# Residue swaps in a minibinder against an O-acetyl-ADP-ribose deacetylase

The target is an O-acetyl-ADP-ribose deacetylase from Actinomycetota.

Target sequence: MIDLEVRQADVTKLELDAITNAANTQLRHAGGVAAAIARAGGPEVQRESNEKAPIGLGEAVETTAGEMPARYVIHAATVELGGPTSAEIISMATAATLRKADELGCRSLALVAFGTGVGGFPLQHAARLMVGAVRQYRPNSLERVVFAVHGEAAEQAFLAAVQG

Starting binder sequence: MTRRQRRQLRRHQRLARQQQRSADARARRLRRRGGRRRRRPVIHSVVVEQDDDGNFFIRIYFGPLQQ

Modelled complex:
């Protein structure tokens, strides 16, 4: 059973077992939350990512969190570099991230809003897909998921999705 | 607490009350309908918490699965 939090927060500052990067399949962390993670984590995050790239759409892999307070970054590929995402990819990436966090023995995980930044996927729809995936997930070690979002609109979208 | 923080707190308290009322209403409807086969936990409580930076957020606790 997973408790949920919805926070307007900078994911790079959260002291959780894992935080999530909204990544591309090449794990090139050049824009949006990915750039923030690469910058905050320092060079090891990108170096470790390069060793694991490429990954498929909807897949997730971990690196260390470098200089950030989290233990891991889980990089979930929601787009090809410069490409679009989809509802199916967002759902798959969320599920893959949850499974990876459990595989790593994480008790806590931050998710960022997949697809809504560079990808341009509708915010309310992404929130429904991601919250749905979390709520149906049967955890082993996970106890707490934090939706770390930007702005009041995203916060409201994720809260509404929890009801859904 | 600053004026901004008081405004944020009131906003989050309103959101939490709305969430709790919706969850309670849904729970009452499920009990009246005789319990469909649902494996999703119900919302137990919705609370406003404050992080280390002084920002408010919503935490949602789920109860046990419907029996």
């Amino acid at each position: 059973m997973i408790d949920l939090e919805v926070r307007q927060a900078d994911v790079t500052k959260l002291e959780l077992d894992a935080i999530t990067n909204a990544a591309n399949t090449q794990l090139r962390h050049a824009g949006g939350v990915a750039a923030a993670i690469a910058r905050a984590g320092g060079p090891e995050v990108q170096r470790e990512s390069n060793e694991k790239a490429p990954i498929g759409l909807g897949e997730a892999v971990e690196t260390t969190a470098g200089e950030m307070p989290a233990r891991y970054v889980i990089h979930a590929a929601t787009v090809e570099l410069g490409g679009p995402t989809s509802a199916e990819i967002i759902s798959m990436a969320t599920a893959a991230t949850l499974r990876k966090a459990d595989e790593l023995g994480c008790r806590s995980l931050a998710l960022v809003a997949f697809g809504t930044g560079v990808g341009g996927f509708p915010l309310q729809h992404a929130a429904r897909l991601m919250v749905g995936a979390v709520r149906q997930y049967r955890p082993n070690s996970l106890e707490r998921v934090v939706f770390a979002v930007h702005g009041e609109a995203a916060e409201q979208a994720f809260l509404a999705a929890v009801q859904g | 607490m600053t004026r901004r923080q008081r405004r944020q707190l009131r906003r989050h308290q309103r959101l939490a009350r709305q969430q709790q009322r919706s969850a309670d209403a849904r729970a009452r409807r499920l009990r009246r309908r005789g319990g469909r086969r649902r494996r999703r936990p119900v919302i137990h409580s919705v609370v406003v918490e404050q992080d280390d930076d002084g920002n408010f957020f919503i935490r949602i606790y789920f109860g046990p699965l419907q029996q």

All structures and binding outcomes described here are computed predictions, not measurements.

## 1. Y to W at position 61

Swapping Y to W at position 61, in the binder's second strand, ranks worse than the starting design, which remains the incumbent. Either ring rests against target D3, and the variant loses only a like-charge approach between binder E49 and target E5. These contacts do not explain the decline.

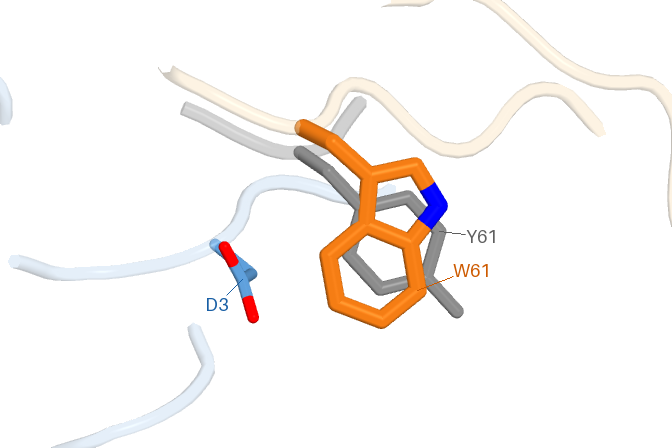
Y to W at position 61 beside target D3, with the old side chain gray, the new one orange and target residues blue. Each close-up shows one of several predicted models, with close polar atoms joined by dashes; the text counts only contacts that most of the models share.

## 2. R to A at position 59

Predicted affinity falls sharply with R to A at position 59, also in the second strand. In the incumbent, R59 forms salt bridges with target D3 and E5 and lies against E5, despite the positive target R144 nearby. Alanine offers neither charge nor reach, which may be why the variant cannot be placed on the target with confidence.

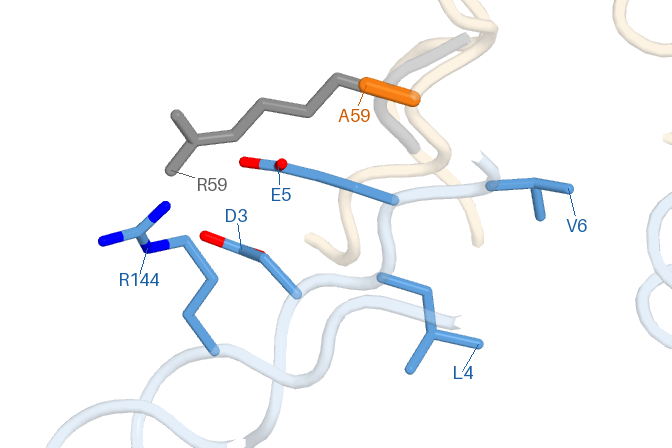
R to A at position 59, overlaid on the incumbent's pose, with target D3, L4, E5, V6 and R144.

## 3. F to T at position 62

The swap of F to T at position 62, further along that strand, is predicted to boost binding, and this variant becomes the incumbent. F62 sits against target M1, L4 and R135. T62 instead contacts target I2 and hydrogen-bonds to its backbone and to target D3. Other binder residues gain packing: I60 with target L4, P64 with M1, and I43 with R135. Threonine, a good strand former, plausibly suits this polar spot while letting other side chains reach the ring's former partners.

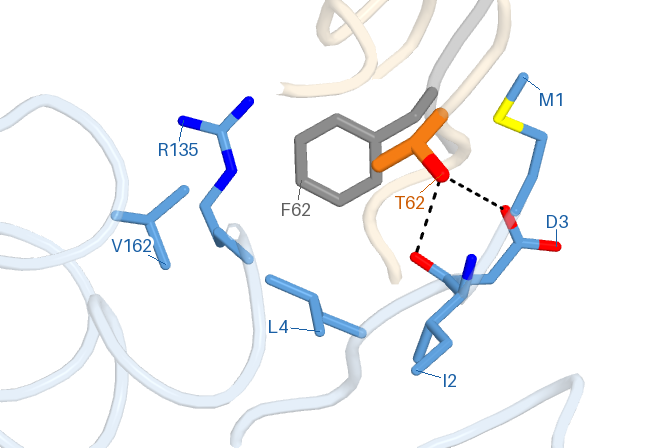
F to T at position 62, with target M1, I2, D3, L4, R135 and V162.

## 4. S to D at position 22

S to D at position 22, in the binder's helix, leaves predicted affinity about level and is not kept. Aspartate touches target Q163 as serine does, while binder Q19 loses its packing against that residue. A negative charge appears tolerable beside this neutral amide.

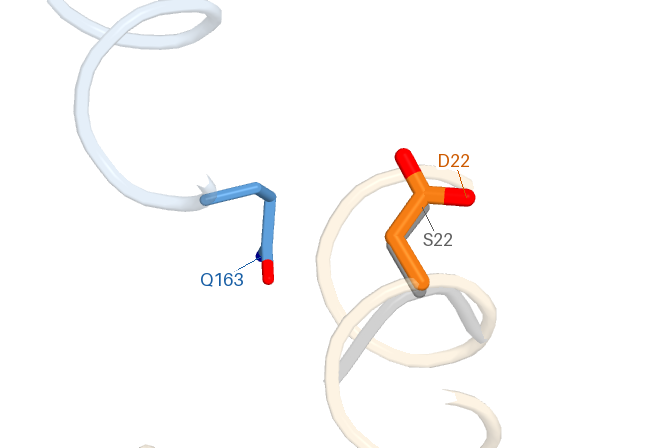
S to D at position 22, with target Q163.

## 5. R to W at position 40

The variant with R to W at position 40, a loop site, ranks alongside the incumbent and does not replace it. R40 lies against the similarly charged target R135, whereas W40 meets target Q136. Binder R59 loses its salt bridge to target D3, and binder E49 no longer approaches target E5. Reduced repulsion may offset the lost bridge, or these interactions may all matter little.

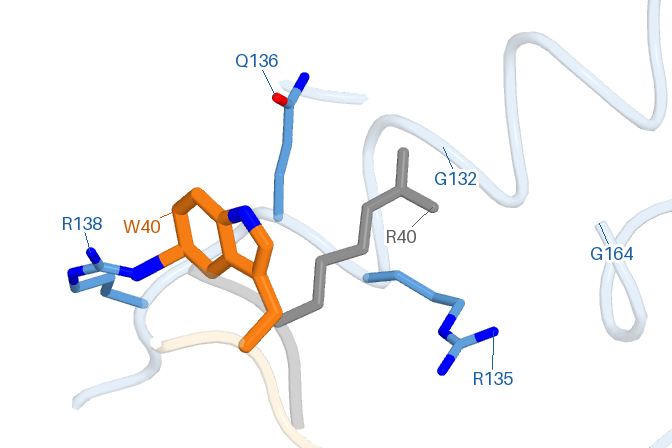
R to W at position 40, with target residues including R135, Q136 and R138.

## 6. A to F at position 23

A to F at position 23 of the helix is computed to be unfavorable. Alanine only grazes target Q163, while phenylalanine leans on both V162 and Q163, and binder S22 and R26 gain hydrogen bonds to Q163. In the binder's loop, however, R40 loses contact with target R135, and P41 with target M1. The bulky ring may gain its local contacts at the expense of the fit elsewhere.

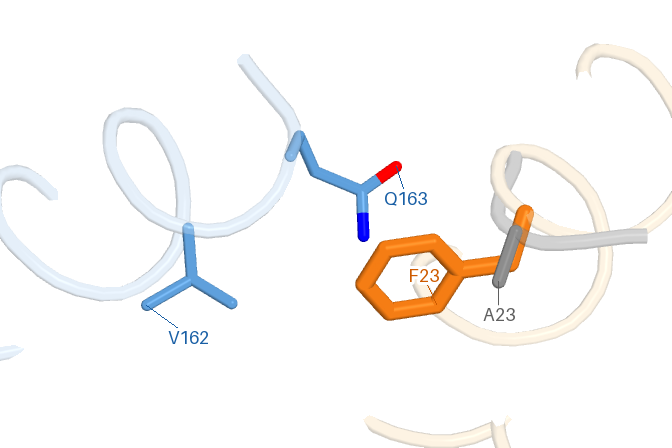
A to F at position 23, with target V162 and Q163.

## 7. R to G at position 59

R to G at position 59 is predicted to diminish binding greatly. The arginine that pairs with target D3 and E5 is gone, and no reliable bound arrangement emerges. Glycine can also loosen a strand, but the similar result with alanine points to the missing side chain as the shared cause.

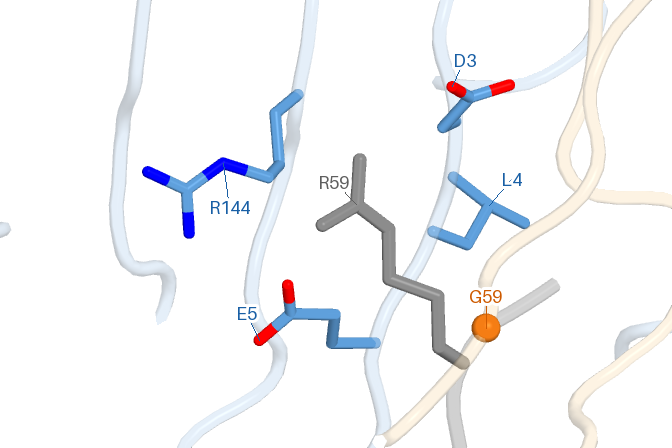
R to G at position 59, overlaid on the incumbent's pose, with target D3, L4, E5 and R144.

## 8. R to Y at position 37

Predicted binding is essentially unchanged by R to Y at position 37, so the incumbent stands. Neither side chain engages the target consistently from this loop, which probably explains why trading a positive charge for an aromatic ring matters so little.

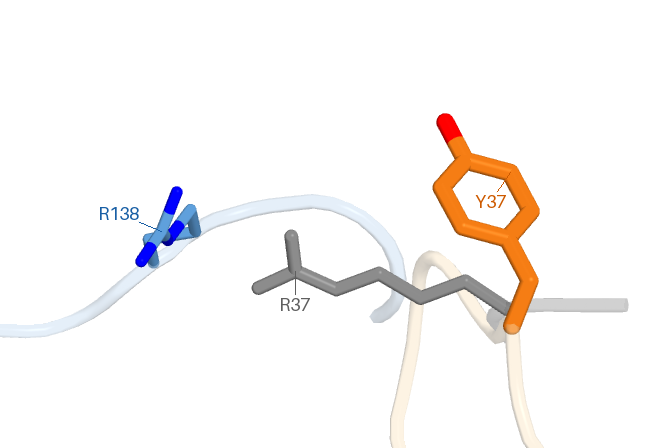
R to Y at position 37, with target R138.

## 9. L to E at position 15

With L to E at position 15, in the helix, the variant ranks far worse. Binder L15 makes a hydrophobic contact with target L159, whereas the glutamate variant has no dependable placement. Pressing a carboxylate against leucine would strip away its water without supplying a polar partner, a likely source of the penalty.

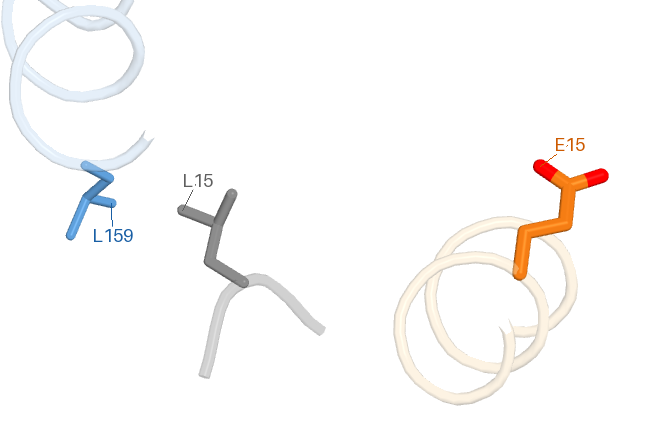
L to E at position 15, overlaid on the incumbent's pose, with target L159.

## 10. L to P at position 15

L to P at position 15 is computed to be strongly unfavorable. The leucine that meets target L159 is again removed, and the binding geometry becomes uncertain. Proline lacks a backbone amide hydrogen and may distort the helix as well, although losing the leucine contact could account for both results at this position.

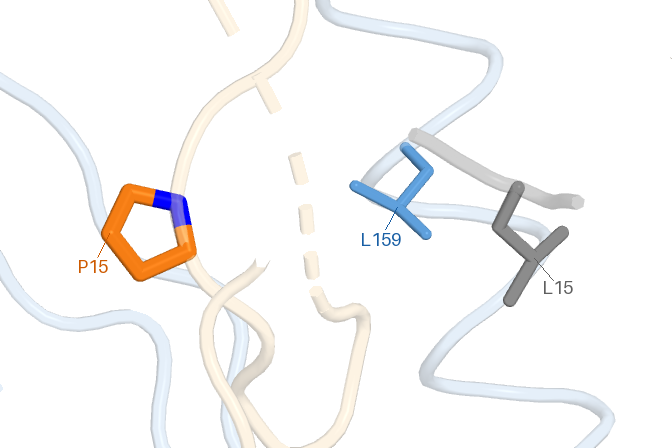
L to P at position 15, overlaid on the incumbent's pose, with target L159.

## 11. R to E at position 59

After R to E at position 59, predicted affinity falls steeply. The modelled complex is too uncertain to supply new contacts, but in the incumbent's arrangement glutamate would face target D3 and E5, turning attraction into repulsion. The nearby target R144 does not appear to compensate. Together with alanine and glycine, this suggests a need for a long, positive side chain.

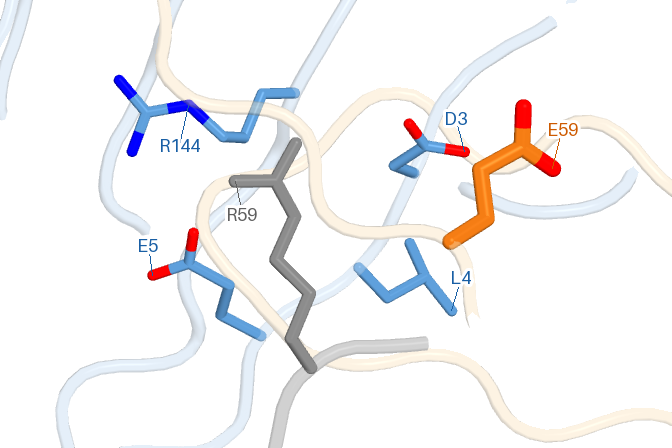
R to E at position 59, overlaid on the incumbent's pose, with target D3, L4, E5 and R144.

## 12. S to A at position 22

S to A at position 22 is computed to be neutral, and serine is retained. Alanine preserves the contact with target Q163. Since serine, aspartate and alanine perform alike, the hydroxyl group seems to contribute little here.

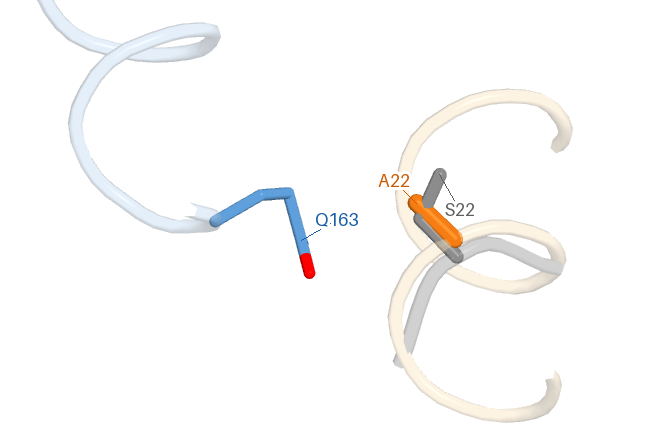
S to A at position 22, with target Q163.

## 13. I to F at position 43

The swap of I to F at position 43, in the first strand, ranks far worse than the incumbent. I43 nestles against target R135 and V162, but F43 finds no lasting partner on the target. Binder Q19 loses a hydrogen bond to target Q163, and binder R40 leaves target R135. Meanwhile binder R26 approaches the like-charged R135, and binder V42 meets target M1. These scattered changes suggest that the ring fits poorly and shifts the binder.

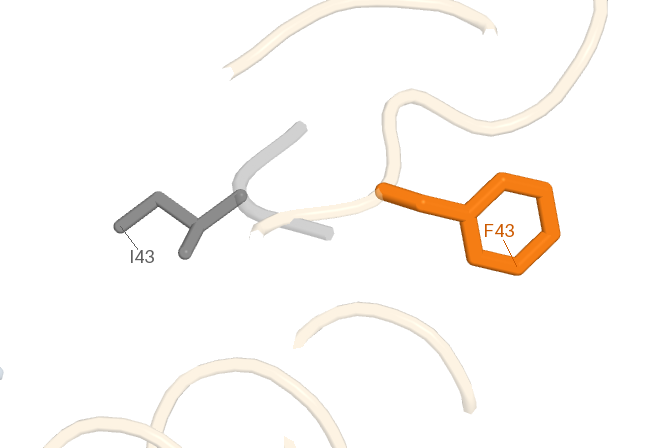
I to F at position 43, with the incumbent overlaid on the variant's pose and no target residues drawn.

## 14. Q to L at position 19

Predicted affinity rises with Q to L at position 19 of the helix, and the swap joins T62 in a new incumbent. Q19 touches target L159 and Q163, hydrogen-bonding to Q163 and to the backbone of L159. L19 gives up those bonds and rests against target V162 and Q163. Binder R40 also stops pressing against target R135, and binder E49 is no longer close to target E5. Covering the nonpolar V162 may be worth more than hydrogen bonds for which water competes.

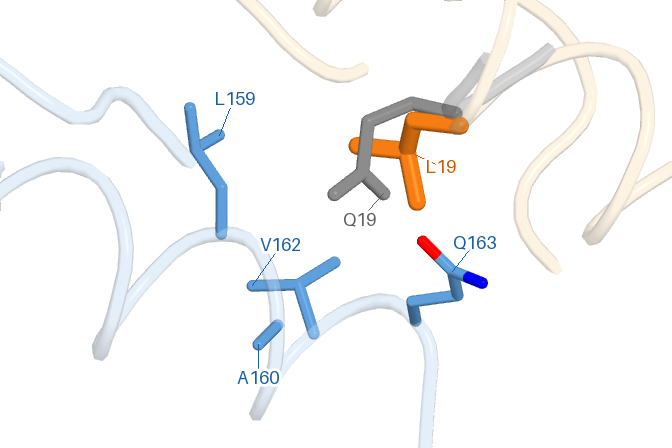
Q to L at position 19, with target L159, A160, V162 and Q163.

## 15. F to W at position 57

F to W at position 57, in the second strand, makes no appreciable difference to predicted binding and is not carried forward. Both rings lie against target E5 and R7, so phenylalanine seems to provide enough surface already. A new hydrogen bond between binder Q8 and target E152 brings no evident advantage.

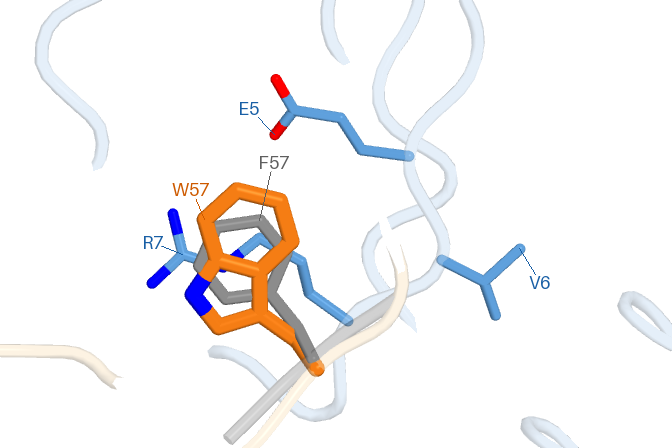
F to W at position 57, with target E5, V6 and R7.

## 16. I to E at position 43

I to E at position 43 is predicted to diminish binding severely. In the current incumbent I43 contacts target R135, yet glutamate forms no persistent interaction with the target, despite the chance of a salt bridge. Packing is lost between binder H12 and target E155, L15 and target L159, and P41 and target M1. Binder S22 and R26 gain hydrogen bonds to target Q163, and R26 nears the positive target R135. As with phenylalanine, the binder seems to shift when this position lacks a compact hydrophobic side chain.

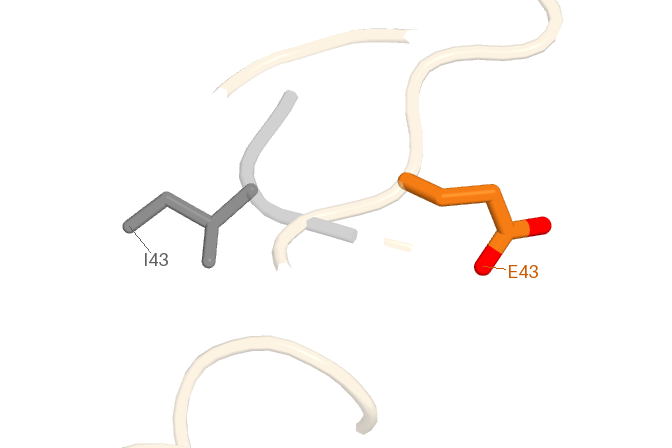
I to E at position 43, with the incumbent overlaid on the variant's pose and no target residues drawn.

## 17. Q to N at position 18

The variant carrying Q to N at position 18, in the helix, ranks level with the incumbent, which stays. Either amide only brushes target Q163, so shortening the side chain probably disturbs little.

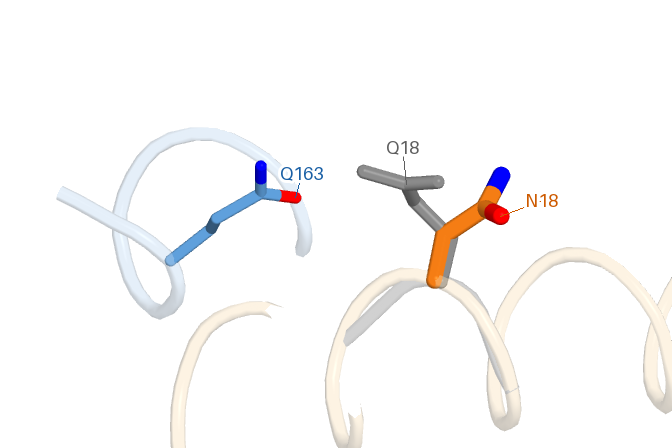
Q to N at position 18, with target Q163.

## The final design and what the target favors

The best design is variant 14, which combines F to T at position 62 with Q to L at position 19. It ranks far better than the start in predicted binding, and its interface is modelled with confidence.

Final binder sequence: MTRRQRRQLRRHQRLARQLQRSADARARRLRRRGGRRRRRPVIHSVVVEQDDDGNFFIRIYTGPLQQ

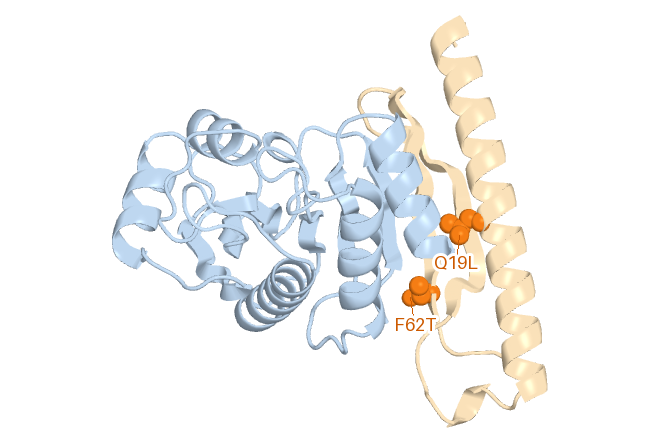
The whole final complex, with the target pale blue, the binder pale orange and the side chains that differ from the start as orange spheres.

The predictions favor a binder whose second strand pairs with the target's N-terminal strand, through backbone hydrogen bonds from I58 to target V6 and from I60 to target L4. Along this binder strand they favor a long, positive side chain at 59. Its salt bridge to target E5 persists in the final design, whereas the bridge to D3 appears dispensable. Small, polar threonine is preferred to phenylalanine at 62, beside target I2 and D3. Tryptophan adds nothing at 57 and ranks below tyrosine at 61.

Against the target's helices, the predictions favor medium-sized aliphatic residues: leucine at binder position 15 for target L159, leucine at 19 for target V162 and Q163, and isoleucine at 43 for target R135. Binder R11 and H12 add polar contacts to the acidic patch of target E152 and E155, although they, like I58 and I60, are untested by any swap. Binder positions 18, 22, 37 and 40 tolerate the replacements tried.

The predictions most strongly disfavor removing or reversing the charge at binder position 59, placing glutamate or proline at 15, and placing phenylalanine or glutamate at 43. They also disfavor phenylalanine at 23, where added local contacts come with losses elsewhere in the interface.